Side-chain swaps in a minibinder against a Sphingobium HPt domain

The binder covers a mostly helical surface of an HPt domain-containing protein from Sphingobium. There, a hydrophobic patch lies between an acidic rim and a helix bearing small and basic side chains.

Target sequence: MNTLLDWTRALQNADGDEELLIELAGVFIDEGPEMMRQVRAAIDAQDAHELQRAAHSLKGSAHIFAASAATDAAFRLEAMGAEGNFKDAADGWSILRFEIDGLLAALKERVGGQRPDQARNEHNI

Starting binder, 93 residues: MKKRAVITVEEIYDPEEDEVYPHVSLELYDPALPEPEAPFEVALEPVLVSDPEAVEKMRKRIEELVRIHKRFAEKKGFEVEVRRSKREKPRRR

In silico complex, binder last:
Amino acid sequence: MNTLLDWTRALQNADGDEELLIELAGVFIDEGPEMMRQVRAAIDAQDAHELQRAAHSLKGSAHIFAASAATDAAFRLEAMGAEGNFKDAADGWSILRFEIDGLLAALKERVGGQRPDQARNEHNI
Amino acid sequence: MKKRAVITVEEIYDPEEDEVYPHVSLELYDPALPEPEAPFEVALEPVLVSDPEAVEKMRKRIEELVRIHKRFAEKKGFEVEVRRSKREKPRRR
Repeated sequence: MNTLLDWTRALQNADGDEELLIELAGVFIDEGPEMMRQVRAAIDAQDAHELQRAAHSLKGSAHIFAASAATDAAFRLEAMGAEGNFKDAADGWSILRFEIDGLLAALKERVGGQRPDQARNEHNI
Repeated sequence: MKKRAVITVEEIYDPEEDEVYPHVSLELYDPALPEPEAPFEVALEPVLVSDPEAVEKMRKRIEELVRIHKRFAEKKGFEVEVRRSKREKPRRR
């Protein structure tokens, strides 16, 4: 994925407010893993309503960052939940995990270098 | 007719585990769209009620999420309502 192109598109979703976009990225970095666990748990339980709900939320979150592959992957799982059809859920999960892990890594790289309002004290790395 | 956003903060107390399970969600109701969007529906880690430092950290995190969600919704032209509730799971015998 080209993170520079996606960030430009994501900035449009935040109406050009990069400070806000950085904060939203921080939320997704911190909370995205739990959202993924909820999708997995819904698949494991074959809980169609919960799968639809959890995937719908991930879809909306990925969309904010203009991450179309992650958004599409979440949409497919959302549709499986809406249909109550788990036939392809394991494959859908693998694709979603790959795309969300990639998105999280790109956001971590971008946010780590784009927090100019943090104290510049030399913390260990 | 209006673009309306609802931020929901729910704290669910489990008396058997003595833990609070926080949940924060954002729902965006745009009358031009067929369904609302719900980015960042977040179930935060449960915290022991008997650990006041963890409870304070949880509450600060909740307010940070509310602030960020509110700013995003307002930037996109939504009128924001914040709903807060606390409830308790029934005890097992």

All structures and changes in binding here come from computational prediction, with nothing measured experimentally. Each design is built from and compared with the reference, the best design so far, initially the starting binder.

What happens with A38→T + K76→L, in the binder's contact loop and first helix respectively?

Prediction: The calculation favors the pair, and this design becomes the reference. Threonine keeps alanine's backbone hydrogen bond to target S57, and its larger side chain rests against target H56. Leucine gives up lysine's hydrogen bond to the backbone of target N13. The added packing may outweigh that loss, though neither swap is tested alone.

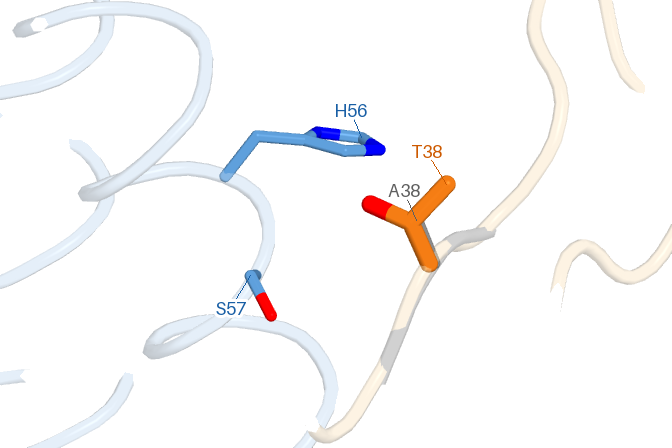
A38→T beside target H56 and S57, with the old side chain gray, the new one orange and target residues blue. In every panel, a dashed line is a polar contact in that particular model; the description keeps to bonds found in a majority of the models.

How does the loop take P36→D + E37→P?

Prediction: Computed binding is greatly reduced. The new proline meets target K59, but binder positions 36 and 38 lose their backbone hydrogen bonds to target H56 and S57, and neighboring packing thins. Proline restricts the backbone, so moving it probably reshapes the loop.

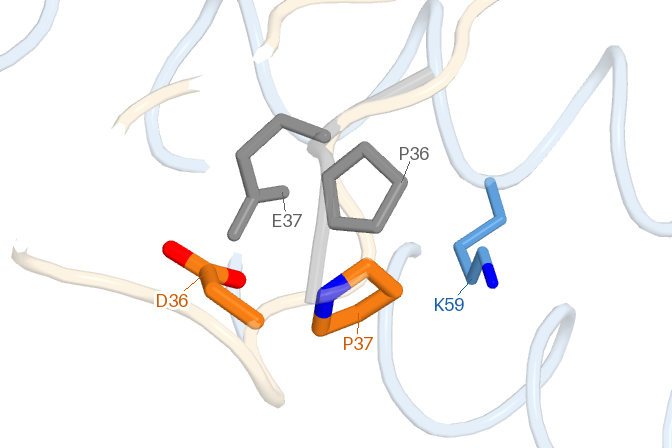
P36→D + E37→P near target K59, with the old binder overlaid on the new pose.

What does I68→N + F72→W do in the helix?

Prediction: The calculation strongly disfavors it and finds no reliable binding arrangement. In the reference, binder I68 and F72 together cover target L20, E23, L24, V27 and I64. Asparagine may be too polar for this largely hydrophobic patch, or tryptophan too bulky.

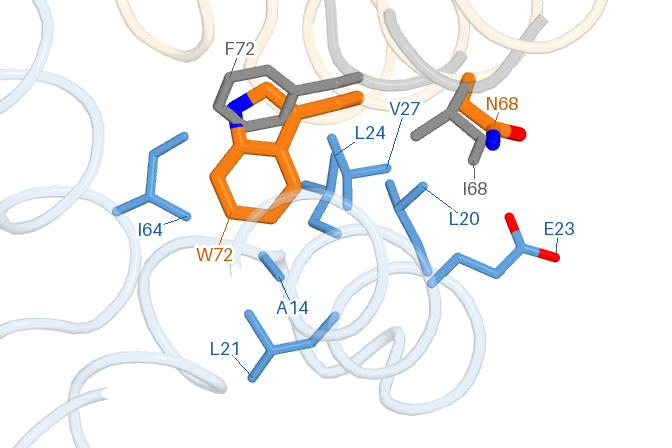
I68→N + F72→W facing target L20, L24, V27 and I64.

How does V24→K + L44→N, in the second strand and the loop, fare?

Prediction: Modelled binding is improved, and both swaps enter the reference. Valine had no steady target contact, whereas lysine forms a salt bridge with target E31, a plausible benefit on an acidic rim. Binder position 44 only grazes that glutamate before and after.

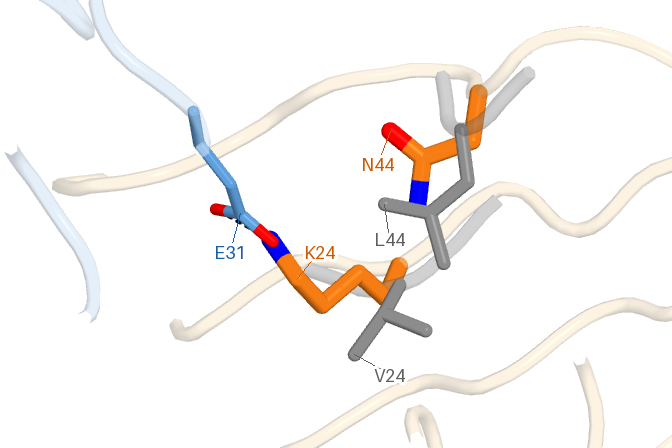
V24→K + L44→N beside target E31.

What follows from E35→D + E37→K in the loop?

Prediction: Expected binding drops sharply. Binder E35 lay against target H56 and paired with target K59, and the shorter aspartate does neither. Position 37 still only brushes the target, while binder P36 and T38 lose their backbone hydrogen bonds, suggesting that this stretch loosens.

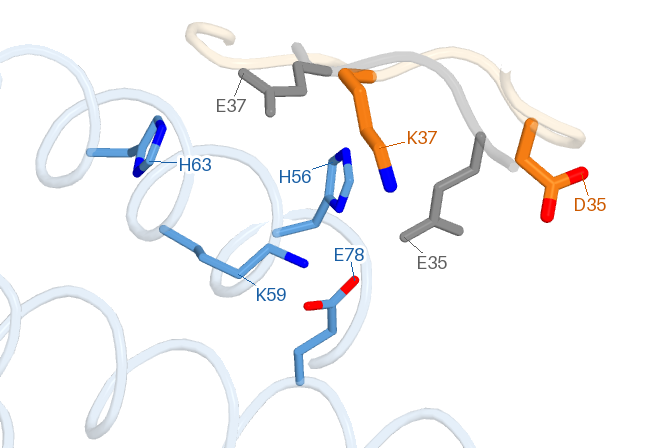
E35→D + E37→K near target H56, K59, H63 and E78.

Where does K24→Q + P39→I, in strand and loop, rank?

Prediction: It is disfavored by the calculation. Neutral glutamine loses the salt bridge to target E31. Proline fitted against target G60, S61 and I64, but isoleucine reaches only the last, and binder T38 loses its contacts too. Either swap could be responsible.

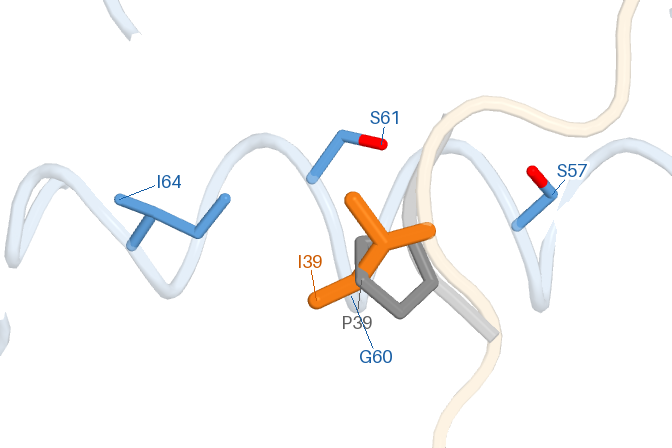
P39→I beside target S57, G60, S61 and I64.

What is the effect of F40→I + E45→Q in the loop?

Prediction: A large reduction in binding is computed, and the binder shifts position. Phenylalanine nestled among target V27, F28, S61 and I64, whereas isoleucine lies against target G60. Glutamine gains contact with target Q38, but binder K24 loses its salt bridge. The aromatic ring may be what seats the loop.

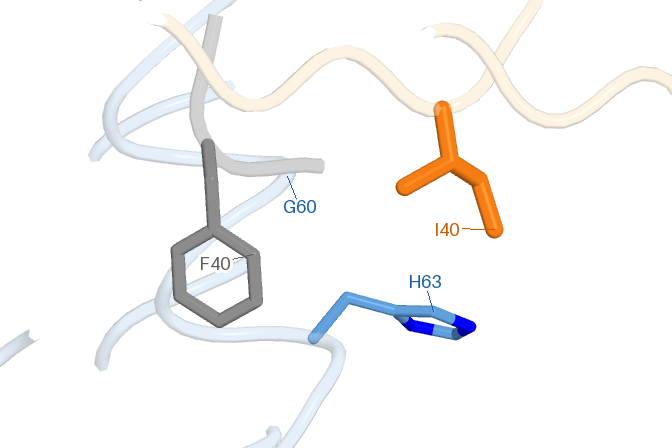
F40→I near target G60 and H63, with the old binder overlaid on the new pose.

How do loop and helix respond to P36→H + I68→Y?

Prediction: Modelled binding is much reduced, with no dependable placement. Binder P36 made a backbone hydrogen bond to target H56, and binder I68 sat against target E23, L24 and V27. Histidine may relax the loop, or tyrosine may crowd the helix contact.

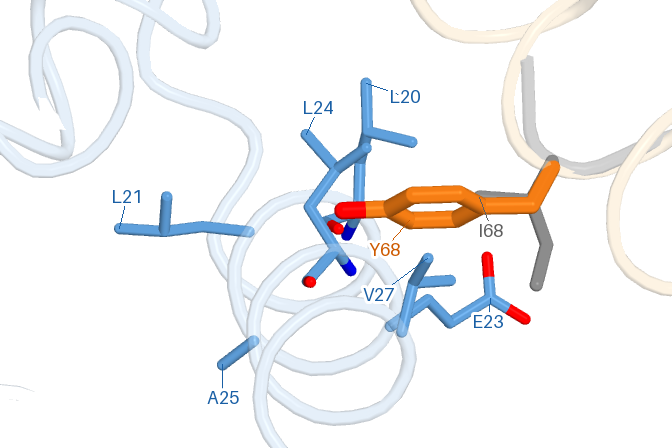
I68→Y overlaid on the earlier pose, near target L20, E23, L24 and V27.

What about V42→N + L76→S, in loop and helix?

Prediction: Computed binding is essentially unchanged, so the reference stays. Valine's packing against target E31, E34 and M35 gives way to a hydrogen bond with target Q38, perhaps an even trade. Binder position 76 makes little contact as either residue.

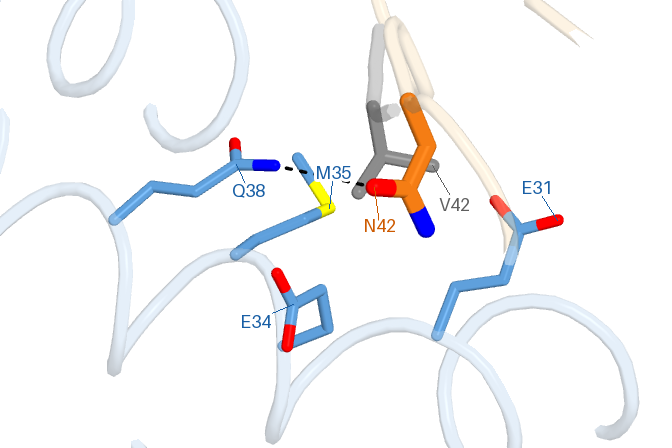
V42→N among target E31, E34, M35 and Q38.

What comes of F40→S + E41→P in the loop?

Prediction: The pair is heavily disfavored by the calculation. Serine merely skims target S61, giving up the ring's hydrophobic contacts. Proline meets target M35 but loses glutamate's salt bridge to target R53 and backbone hydrogen bonds to target R53 and S57. Both losses plausibly matter.

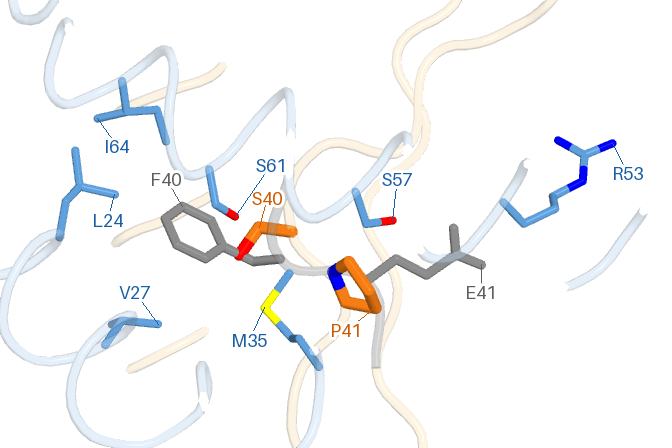
F40→S + E41→P with target V27, M35, R53, S57, S61 and I64.

How does P36→T + K75→F, in loop and helix, compare?

Prediction: Expected binding is far weaker. Threonine keeps the backbone hydrogen bond to target H56, although binder T38 stops packing there. Phenylalanine touches target A14, D15 and L20 but cannot replace lysine's salt bridge to target D17. Lost charge pairing or a more flexible loop could explain it.

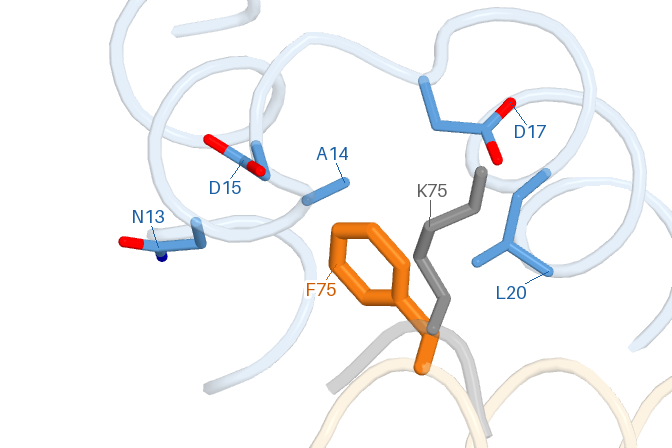
K75→F beside target A14, D15, D17 and L20.

What if loop and helix each receive a leucine, F40→L + K75→L?

Prediction: Computed binding falls steeply, and the binder's position becomes uncertain. The swaps remove both the ring that met target V27, F28 and I64 and a charge that paired with target D17. Hydrophobicity alone appears insufficient at one or both sites.

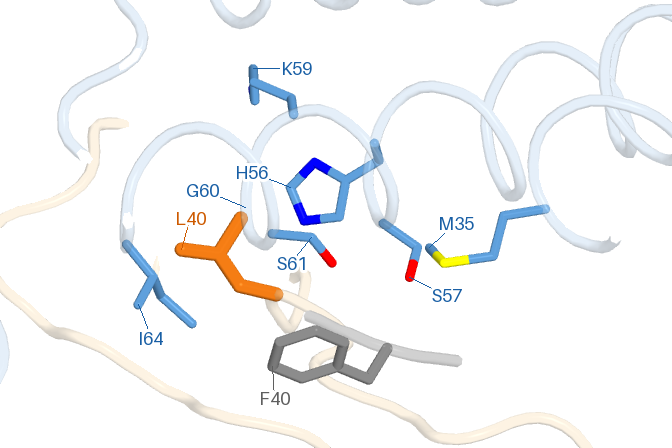
F40→L overlaid on the earlier pose, near target S57, G60, S61 and I64.

What results from E41→A + V42→A in the loop?

Prediction: The calculation strongly disfavors this design and cannot place it with confidence. Alanine offers no charge for target R53 and less surface than valine for target E31, E34 and M35. Since binder position 42 tolerated asparagine, suspicion leans toward the lost glutamate, without proof.

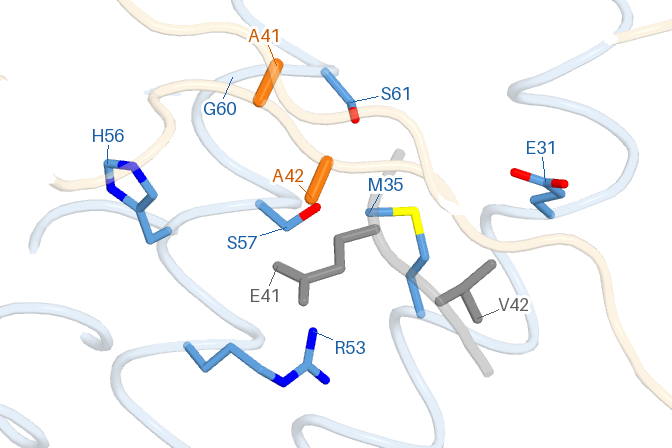
E41→A + V42→A overlaid on the earlier pose, near target E31, M35, R53 and S57.

How does N44→L + L65→A, in loop and helix, turn out?

Prediction: Modelled binding is improved, making this the reference. The restored leucine only grazes target E31 and E34, and alanine largely gives up contact with target V27. Binder F40 gains packing against target L24 and loses it against target S61. These contacts do not clearly explain the gain.

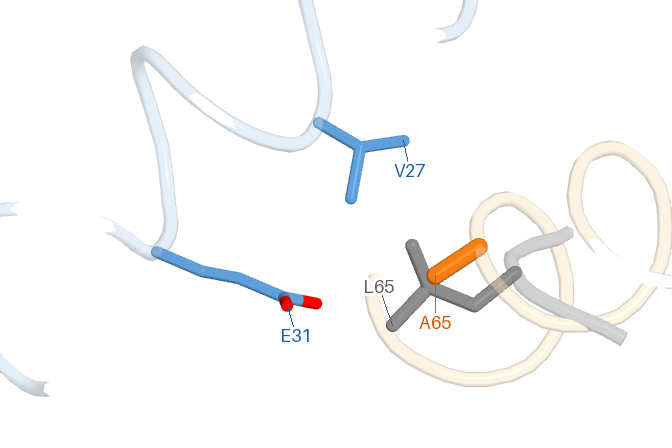
L65→A beside target V27 and E31.

What does T38→Q + R71→F bring to loop and helix?

Prediction: Expected binding is greatly reduced, and no trustworthy complex emerges. Threonine leaned on target H56, while arginine formed salt bridges with target D17 and E23. Phenylalanine cannot pair with those acids, a likely cost, though glutamine may also disturb the loop.

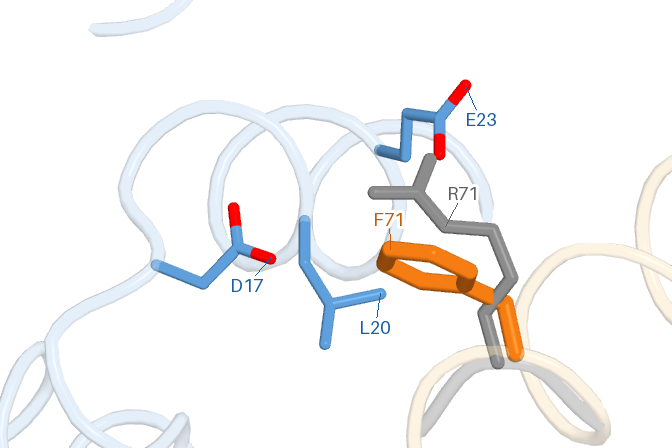
R71→F overlaid on the earlier pose, near target D17, L20 and E23.

How does the helix take R71→Y + K75→N?

Prediction: It is disfavored by a wide margin in the calculation, with the binding geometry unresolved. Both original side chains paired with target D17 and lay against target L20. Neutral replacements probably leave this part of the acidic rim without partners.

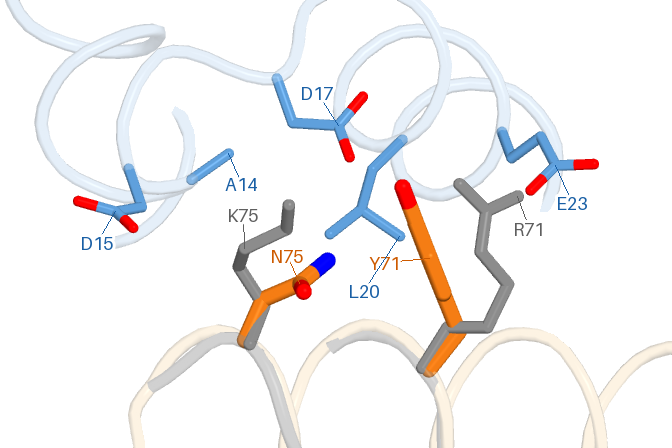
R71→Y + K75→N overlaid on the earlier pose, near target D15, D17, L20 and E23.

The best design overall carries V24→K + A38→T + L65→A + K76→L. Its predicted binding is greatly improved over the start, and its interface is modelled with confidence.

Final binder: MKKRAVITVEEIYDPEEDEVYPHKSLELYDPALPEPETPFEVALEPVLVSDPEAVEKMRKRIEEAVRIHKRFAEKLGFEVEVRRSKREKPRRR

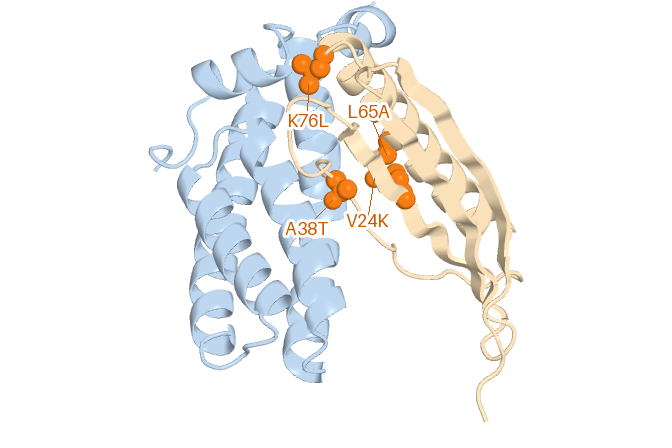
The final complex, with the target pale blue, the binder pale orange and side chains that differ from the start as orange spheres.

The predictions favor a hydrophobic center flanked by complementary charges. Binder F40, I68 and F72 supply aromatic and branched side chains for the patch around target L24, V27 and I64. Positive side chains at binder positions 24, 61, 67, 71 and 75 meet the acidic rim, while binder E41 pairs with target R53. In the binder's loop, P36, T38 and P39 fit closely along target H56, S57 and G60.

Binder positions 42, 44 and 76 appear more forgiving, and a small residue suffices at 65. Because the swaps come in pairs, individual preferences remain inferences. On that basis, the predictions argue against moving the loop's prolines, altering its glutamates, changing the size or polarity of the central hydrophobic residues, and neutralizing the charges that face target D17.